# Tracing side-chain changes in a minibinder against a putative pre-16S rRNA nuclease

The starting design was a 63-residue minibinder that laid two helices against a putative pre-16S rRNA nuclease from Candidatus Curtissbacteria. All structures and binding effects described here were computed, not measured.

Target sequence: MRFIGIDLGRRSTGIAVSEGKFAQPYTTITHANTKEAQEKVAKLIKSLNGQKVVIGYVEGKIAKLFGNFASGLKKKMPNIDIILHDETLTSRQAQDTMIKLGIGKFRRRKKEHEIAAAIILQSYLQSND

Starting design: SSREDLESLIRLALRFGETQGKQARKSLKENPEDLKEFRKFLRRFSRLLEEIIELAEEEAEEQ

Predicted complex (target, then binder):
């Protein structure tokens, strides 16, 4: 089974992949808004033959953003299994890295998003072990 | 600062590597076939670490 991990951000989204035991940082997608994120992520999931999508979330934070993203993704891919995984403990490290700006900071932020997505996915895989 | 931010990225990557190592030890005991996936992880992760090192070297030269 192919698992996809997602670290959703406002302008960029980290992607991780797994075959079920080891999450791998994969890539970061840039986008202007949630609709563009949905479109780009759905296209990528299809190309990766993703079957289960794990989206990290933090309770009490921009929950509407995660809900809108998940709903739009489900509409584009009705057969996909979408899981919202609580990343409260892991999100502190991801939040620290997502605040950064600049060209050099953009390249670092891209790597941070990929790693964050892999951390989210790995946490899900291990909690369902 | 950009040095502090880069240090945080390195720490994040290393902590994740530790997590995957623990999972690999568990896989060795439970189902060694899962180590095929661990090898795929190592290949991609090694590439990621090289890119982070390159960013660190570039920033040191600019300062």
């Amino acid at each position: 089974m192919r698992f996809i991990g997602i670290d959703l951000g406002r302008r960029s989204t980290g992607i991780a992949v797994s075959e079920g035991k080891f999450a791998q940082p994969y890539t970061t997608i840039t986008h202007a808004n949630t609709k563009e994120a949905q479109e780009k992520v759905a296209k990528l999931i299809k190309s990766l033959n993703g079957q289960k999508v794990v989206i990290g979330y933090v309770e009490g934070k921009i929950a509407k953003l995660f809900g809108n993203f998940a709903s739009g993704l489900k509409k584009k891919m009705p057969n996909i299994d979408i899981i919202l995984h609580d990343e409260t403990l892991t999100s502190r490290q991801a939040q620290d890295t997502m605040i950064k700006l600049g060209i050099g900071k953009f390249r670092r932020r891209k790597k941070e998003h990929e790693i964050a997505a892999a951390i989210i996915l790995q946490s899900y895989l291990q909690s369902n072990d | 600062s950009s040095r502090e931010d880069l240090e945080s990225l390195i720490r994040l990557a290393l902590r994740f590597g530790e997590t995957q190592g623990k999972q690999a030890r568990k896989s060795l005991k439970e189902n060694p076939e899962d180590l095929k996936e661990f090898r795929k992880f190592l290949r991609r992760f090694s590439r990621l670490l090289e890119e982070i090192i390159e960013l660190a070297e570039e920033e040191a030269e600019e300062q």

On the binder's first helix, Leu9 lay against the target's Arg108, Lys111 and Glu112, while Leu12 and Phe16 covered a largely nonpolar target patch that included Pro25, Ile115, Ala118 and Ile119. The binder's Gln20 hydrogen-bonded to the target's Gln122 and Ala23 backbone.

On the second helix, Glu37 hydrogen-bonded to the target's Ser18 and the loop backbone from Glu19 to Phe22, and the binder's Leu48 joined the nonpolar patch. Farther along, binder glutamates paired with the target's Arg107, Arg108 and Lys111.

Each step made one change to the best design so far, called the parent sequence.

## Gln23Leu

Gln23Leu left predicted affinity about the same and was not kept. On the first helix, glutamine had rested against the target's Phe22 and hydrogen-bonded to its Gln126. Leucine touched both but could not form the bond, and the salt bridge from binder Lys26 to target Asp129 also disappeared. These polar links may have contributed little, or the new packing may have offset their loss.

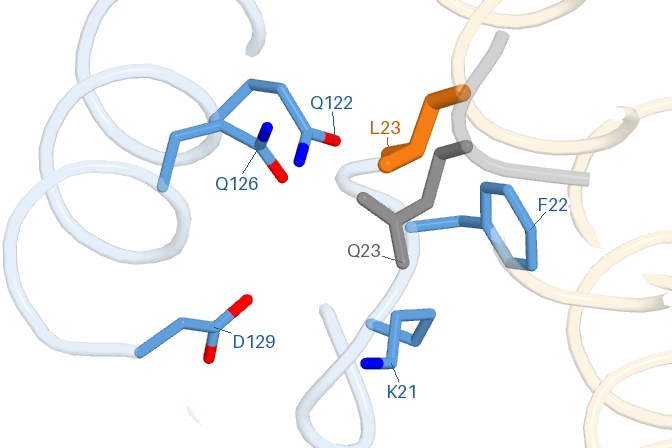
Gln23Leu, with the old side chain in gray, the new one in orange, and target residues including Phe22, Gln126 and Asp129 in blue. In every panel, a dashed line is a polar contact in that particular model; the text goes by what most predictions agree on, which may be fewer bonds.

## Glu59Gln

Glu59Gln scored about level with the parent sequence, which stayed in place. Near the end of the second helix, glutamate had formed a salt bridge with the target's Arg108, whereas neutral glutamine only grazed it. The bridge therefore seemed dispensable, as is common where water competes for the charges.

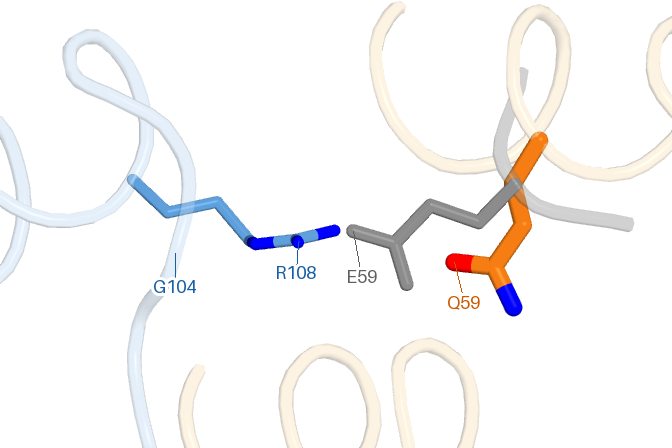
Glu59Gln beside the target's Gly104 and Arg108.

## Glu59Val

Glu59Val was predicted to weaken binding greatly and was discarded. Glutamate had paired with the target's Arg108, but the valine variant could not be placed reliably, so its contacts offered no explanation. Glutamine had already shown that the charge could go. Valine's branched side chain is a poor fit for helices, which was one possible cause.

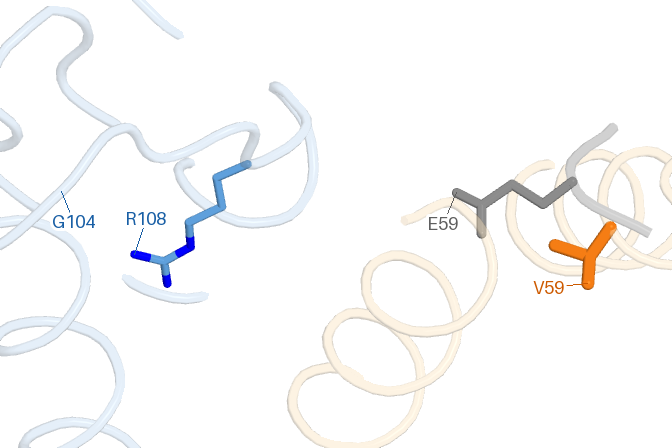
Glu59Val with Gly104 and Arg108 of the target.

## Leu12Thr

Leu12Thr was predicted to strengthen binding and became part of the parent sequence. On the first helix, leucine had pressed against the target's Ile115 and Ile119. The smaller threonine only brushed these and the target's Gln93 and Thr97. Elsewhere, binder Phe16 lost contact with target Ala23, and binder Glu30 no longer sat near the like charge of target Asp129.

Lighter packing did not readily explain a gain. A small polar residue may have suited this border between nonpolar and polar surface, or reduced charge repulsion may have helped.

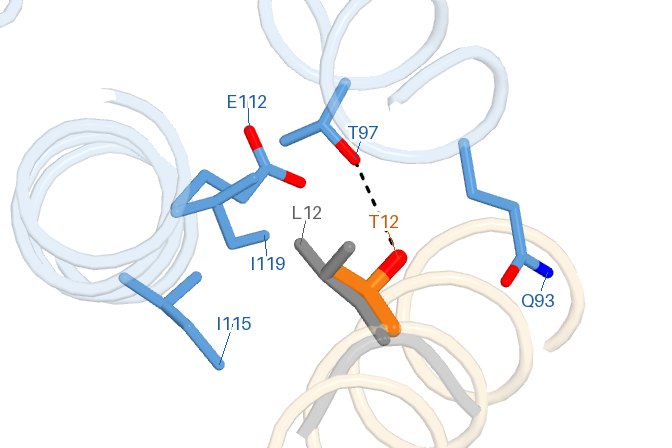
Leu12Thr among target residues including Gln93, Thr97, Ile115 and Ile119.

## Leu48Phe

Predicted affinity rose with Leu48Phe, which was carried forward alongside Thr12. From the second helix, phenylalanine met the same target residues as leucine had: Pro25, Lys111 and Ile115. Around it, the binder's Phe16 regained target Ala23, its Gln20 reached target Phe22, and its Phe45 replaced Phe41 against target Pro25. Binder Lys40 lost its packing against target Glu19 but kept the salt bridge.

The broad ring probably filled the space between proline, isoleucine and the lysine's hydrocarbon stem more fully, although the neighboring adjustments may also have contributed.

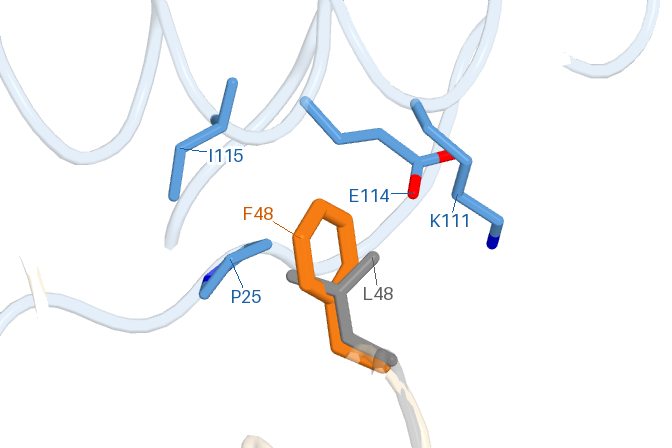
Leu48Phe with the target's Pro25, Lys111, Glu114 and Ile115.

## Glu54Leu

Glu54Leu made no clear difference to predicted binding and was set aside. This second-helix glutamate had only skimmed the target's Arg107, and leucine found no consistent partner. A nonpolar side chain presumably offered little where there was no surface to bury it against.

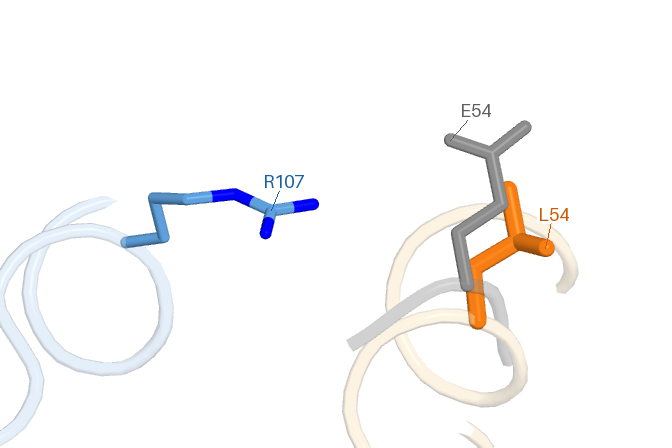
Glu54Leu and the target's Arg107.

## Ser2Ala

With Ser2Ala, predicted affinity held steady, and the parent sequence kept serine. At the start of the first helix, both residues made only glancing contact with the target's Arg108, suggesting that the hydroxyl did little for the interface.

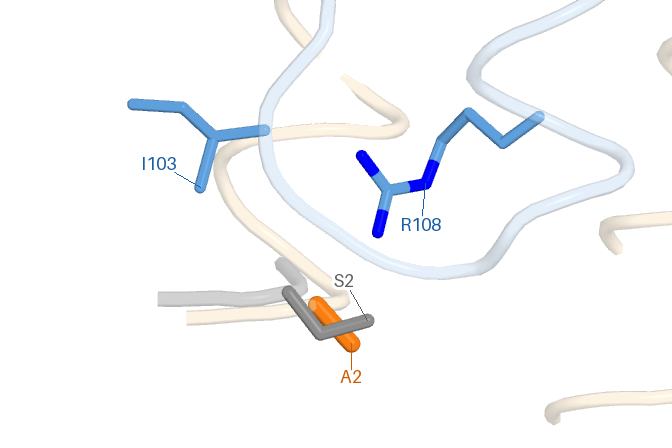
Ser2Ala shown with the target's Ile103 and Arg108.

## Leu9Ala

The Leu9Ala variant was a poorer predicted binder and was dropped. In the parent sequence, this first-helix leucine lay against the target's Lys111 and Glu112, but alanine scarcely reached Glu112. Charged residues have carbon stems that offer nonpolar surface, and alanine was probably too short to use it.

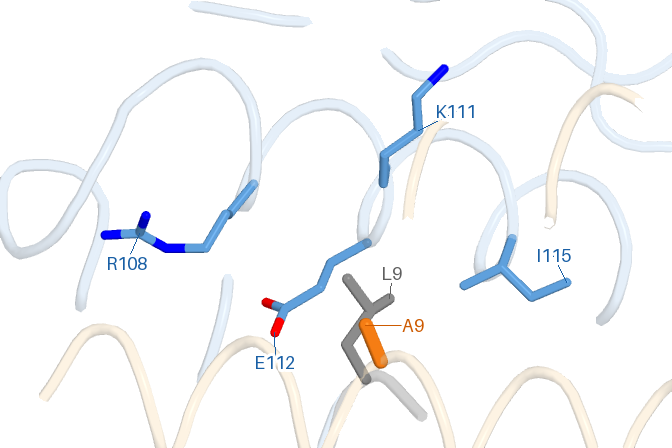
Leu9Ala facing the target's Arg108, Lys111, Glu112 and Ile115.

## Leu9Tyr

Leu9Tyr was expected to reduce affinity sharply, so leucine stayed. Tyrosine lay against the target's Arg108 and Glu112, hydrogen-bonding to the Arg108 backbone and to Glu112. However, it gave up leucine's contact with target Lys111, and binder Asp5 parted from target Arg108.

New hydrogen bonds need not repay the cost of pulling polar groups out of water or accommodating a bulky ring. Taken with alanine, the result suggested a site suited to a medium-sized nonpolar residue.

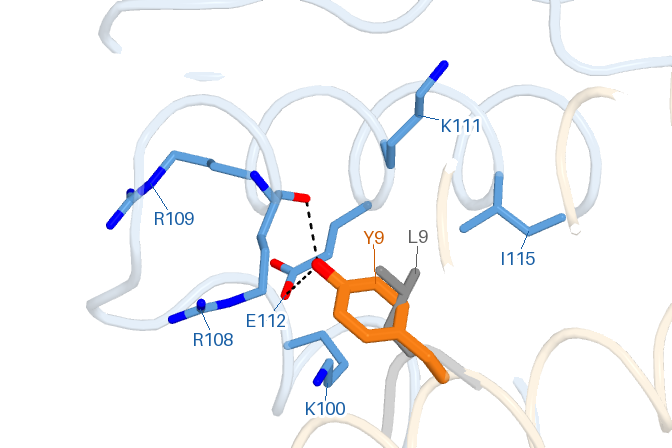
Leu9Tyr amid target residues including Arg108, Lys111 and Glu112.

## Lys40Arg

Lys40Arg scored on a par with the parent sequence and was not adopted. On the second helix, arginine reproduced lysine's salt bridge to the target's Glu19, and its broader charged group apparently added nothing.

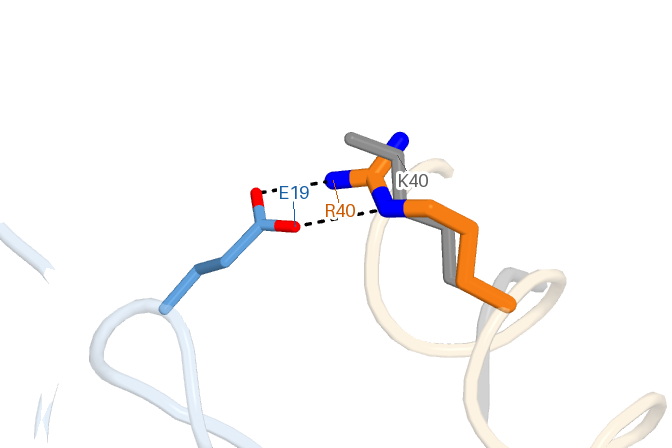
Lys40Arg opposite the target's Glu19.

## Asp34Asn

Asp34Asn had little effect on predicted affinity and was not retained. Both versions of this second-helix residue leaned on the target's Lys21, and binder Phe41 gained a contact with target Phe22. Since asparagine resembles aspartate in shape, the negative charge seemed unnecessary here.

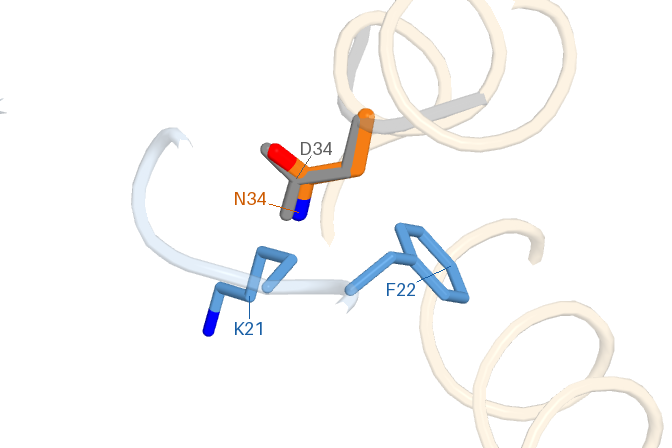
Asp34Asn next to the target's Lys21 and Phe22.

## Phe16Leu

Predicted affinity fell steeply with Phe16Leu, and the change was rejected. From the first helix, the ring had spanned the target's Ala23, Ile115, Ala118, Ile119 and Gln122. Leucine reached only Pro25 and Ile115 on the target, and binder Phe45 lost its own contact with Pro25. Nonpolar character alone appeared insufficient without the ring's length and breadth.

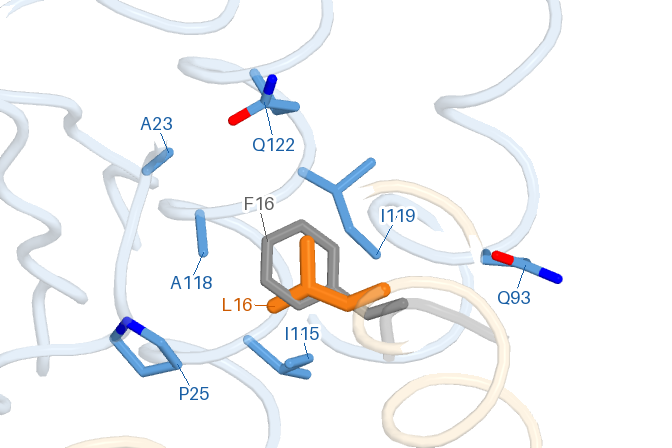
Phe16Leu with target residues including Ala23, Pro25, Ile115, Ala118, Ile119 and Gln122.

## Lys40Gly

Lys40Gly was neither a better nor a poorer predicted binder, so lysine remained. The salt bridge to target Glu19 vanished, leaving glycine in faint contact with target Gln24. Binder Glu37 also ceased to lie near the like charge of Glu19. Either the bridge was worth little, or relief of that repulsion balanced its loss.

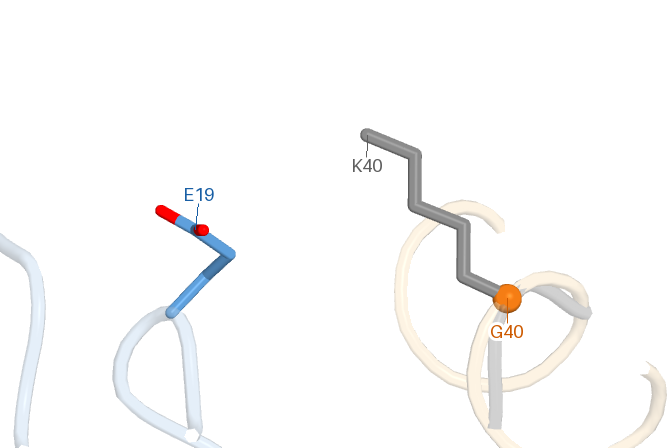
Lys40Gly shown with Glu19 of the target.

## Asp34Glu

Asp34Glu left predicted binding essentially unchanged and was passed over. The longer glutamate kept aspartate's contact with the target's Lys21 and added a salt bridge to it. The attraction may have been offset by the cost of restraining flexible, well-hydrated side chains.

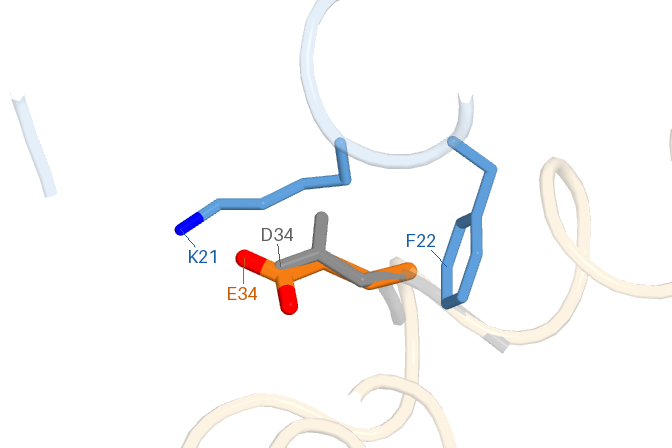
Asp34Glu alongside the target's Lys21 and Phe22.

## Lys40His

Lys40His scored close to the parent sequence and did not replace it. Histidine lost the bridge to target Glu19 and only brushed target Gln24. Binder Glu37 was no longer near Glu19, and binder Arg44 lost its hydrogen bond to Gln24. With arginine, glycine and histidine all tolerated, position 40 appeared to matter little.

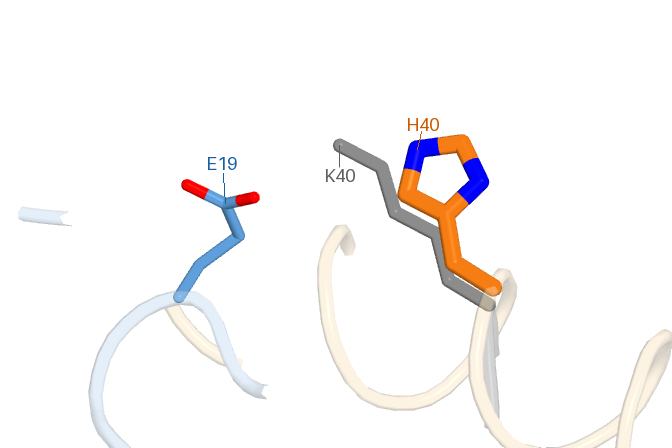
Lys40His and the target's Glu19.

## Gln20Tyr

Gln20Tyr scored far below the parent sequence and was discarded. Like glutamine, this first-helix tyrosine touched the target's Phe22 and Gln122 and hydrogen-bonded to Gln122 and the Ala23 backbone, so its own contacts did not explain the drop.

The losses lay elsewhere: the binder's Asp5, Phe16 and Ala24 parted from the target's Arg108, Ala23 and Phe22, respectively, although binder Phe41 gained Phe22. Making room for the ring may have shifted how the first helix sat.

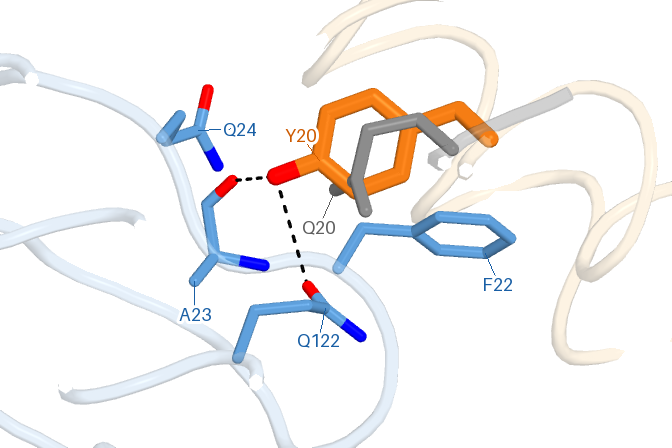
Gln20Tyr with the target's Phe22, Ala23, Gln24 and Gln122.

## Phe38Tyr

Predicted affinity hardly moved with Phe38Tyr, and phenylalanine was kept. Either ring on the second helix rested against the target's Phe22, so the added hydroxyl seemed to be tolerated. The hydrogen bond from binder Gln23 to target Gln126 disappeared, again without evident cost.

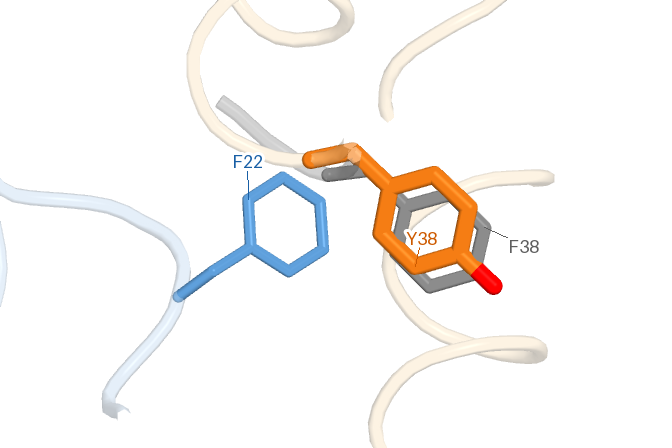
Phe38Tyr beside Phe22 of the target.

## Phe16Ile

Phe16Ile gave a much poorer predicted binder and was not carried forward. Of the ring's target partners, isoleucine kept only Ile115. The binder also lost the Asp5 and Phe45 contacts with target Arg108 and Pro25, and its Arg44 hydrogen bond to target Gln24. New contacts from binder Phe41 to target Phe22 and Ala23, and from binder Phe48 to target Glu114, did not compensate. As with leucine, a smaller aliphatic residue probably left the patch underfilled.

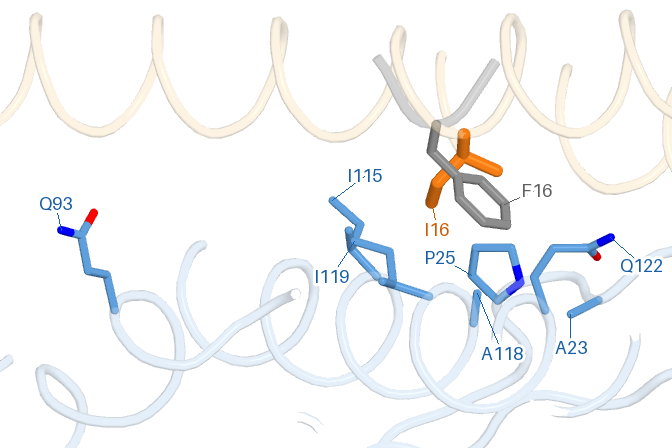
Phe16Ile among target residues including Ala23, Ile115, Ala118, Ile119 and Gln122.

## The final design: Leu12Thr + Leu48Phe

The best design overall carried Leu12Thr + Leu48Phe. It was a better predicted binder than the starting design, and its interface was modelled with confidence.

Final sequence: SSREDLESLIRTALRFGETQGKQARKSLKENPEDLKEFRKFLRRFSRFLEEIIELAEEEAEEQ

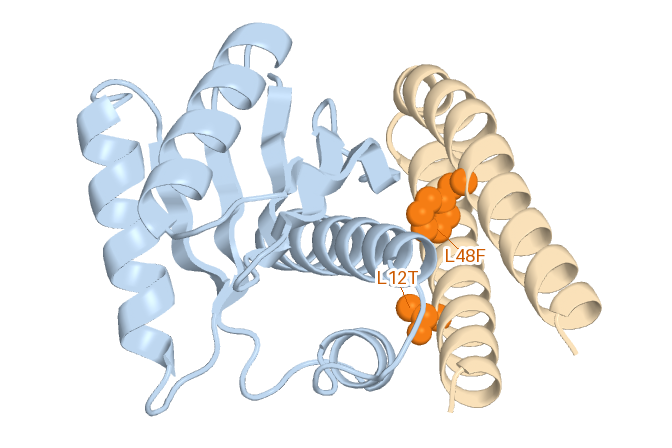
The whole final complex, with the target in pale blue, the binder in pale orange, and the side chains changed by Leu12Thr + Leu48Phe as orange spheres.

## What this target wants from a binder

The predictions favored aromatic rings on the target's nonpolar patch around Pro25 and Ile115. Phenylalanine outperformed leucine at binder position 48 and far outperformed leucine and isoleucine at 16. Beside this core, they favored leucine at 9, the smaller polar threonine at 12, and glutamine over tyrosine at 20. The binder's Glu37 kept its hydrogen bonds to the target's loop backbone, but it was never changed, so its importance remained untested.

The changes to avoid, by these predictions, were shrinking binder residue 9 or 16, placing tyrosine at 9 or 20, and, for less certain reasons, placing valine at 59. The substitutions tried at 2, 23, 34, 38, 40 and 54 made little difference. Overall, predicted affinity appeared to depend more on side-chain fit in and around the nonpolar patch than on outlying salt bridges.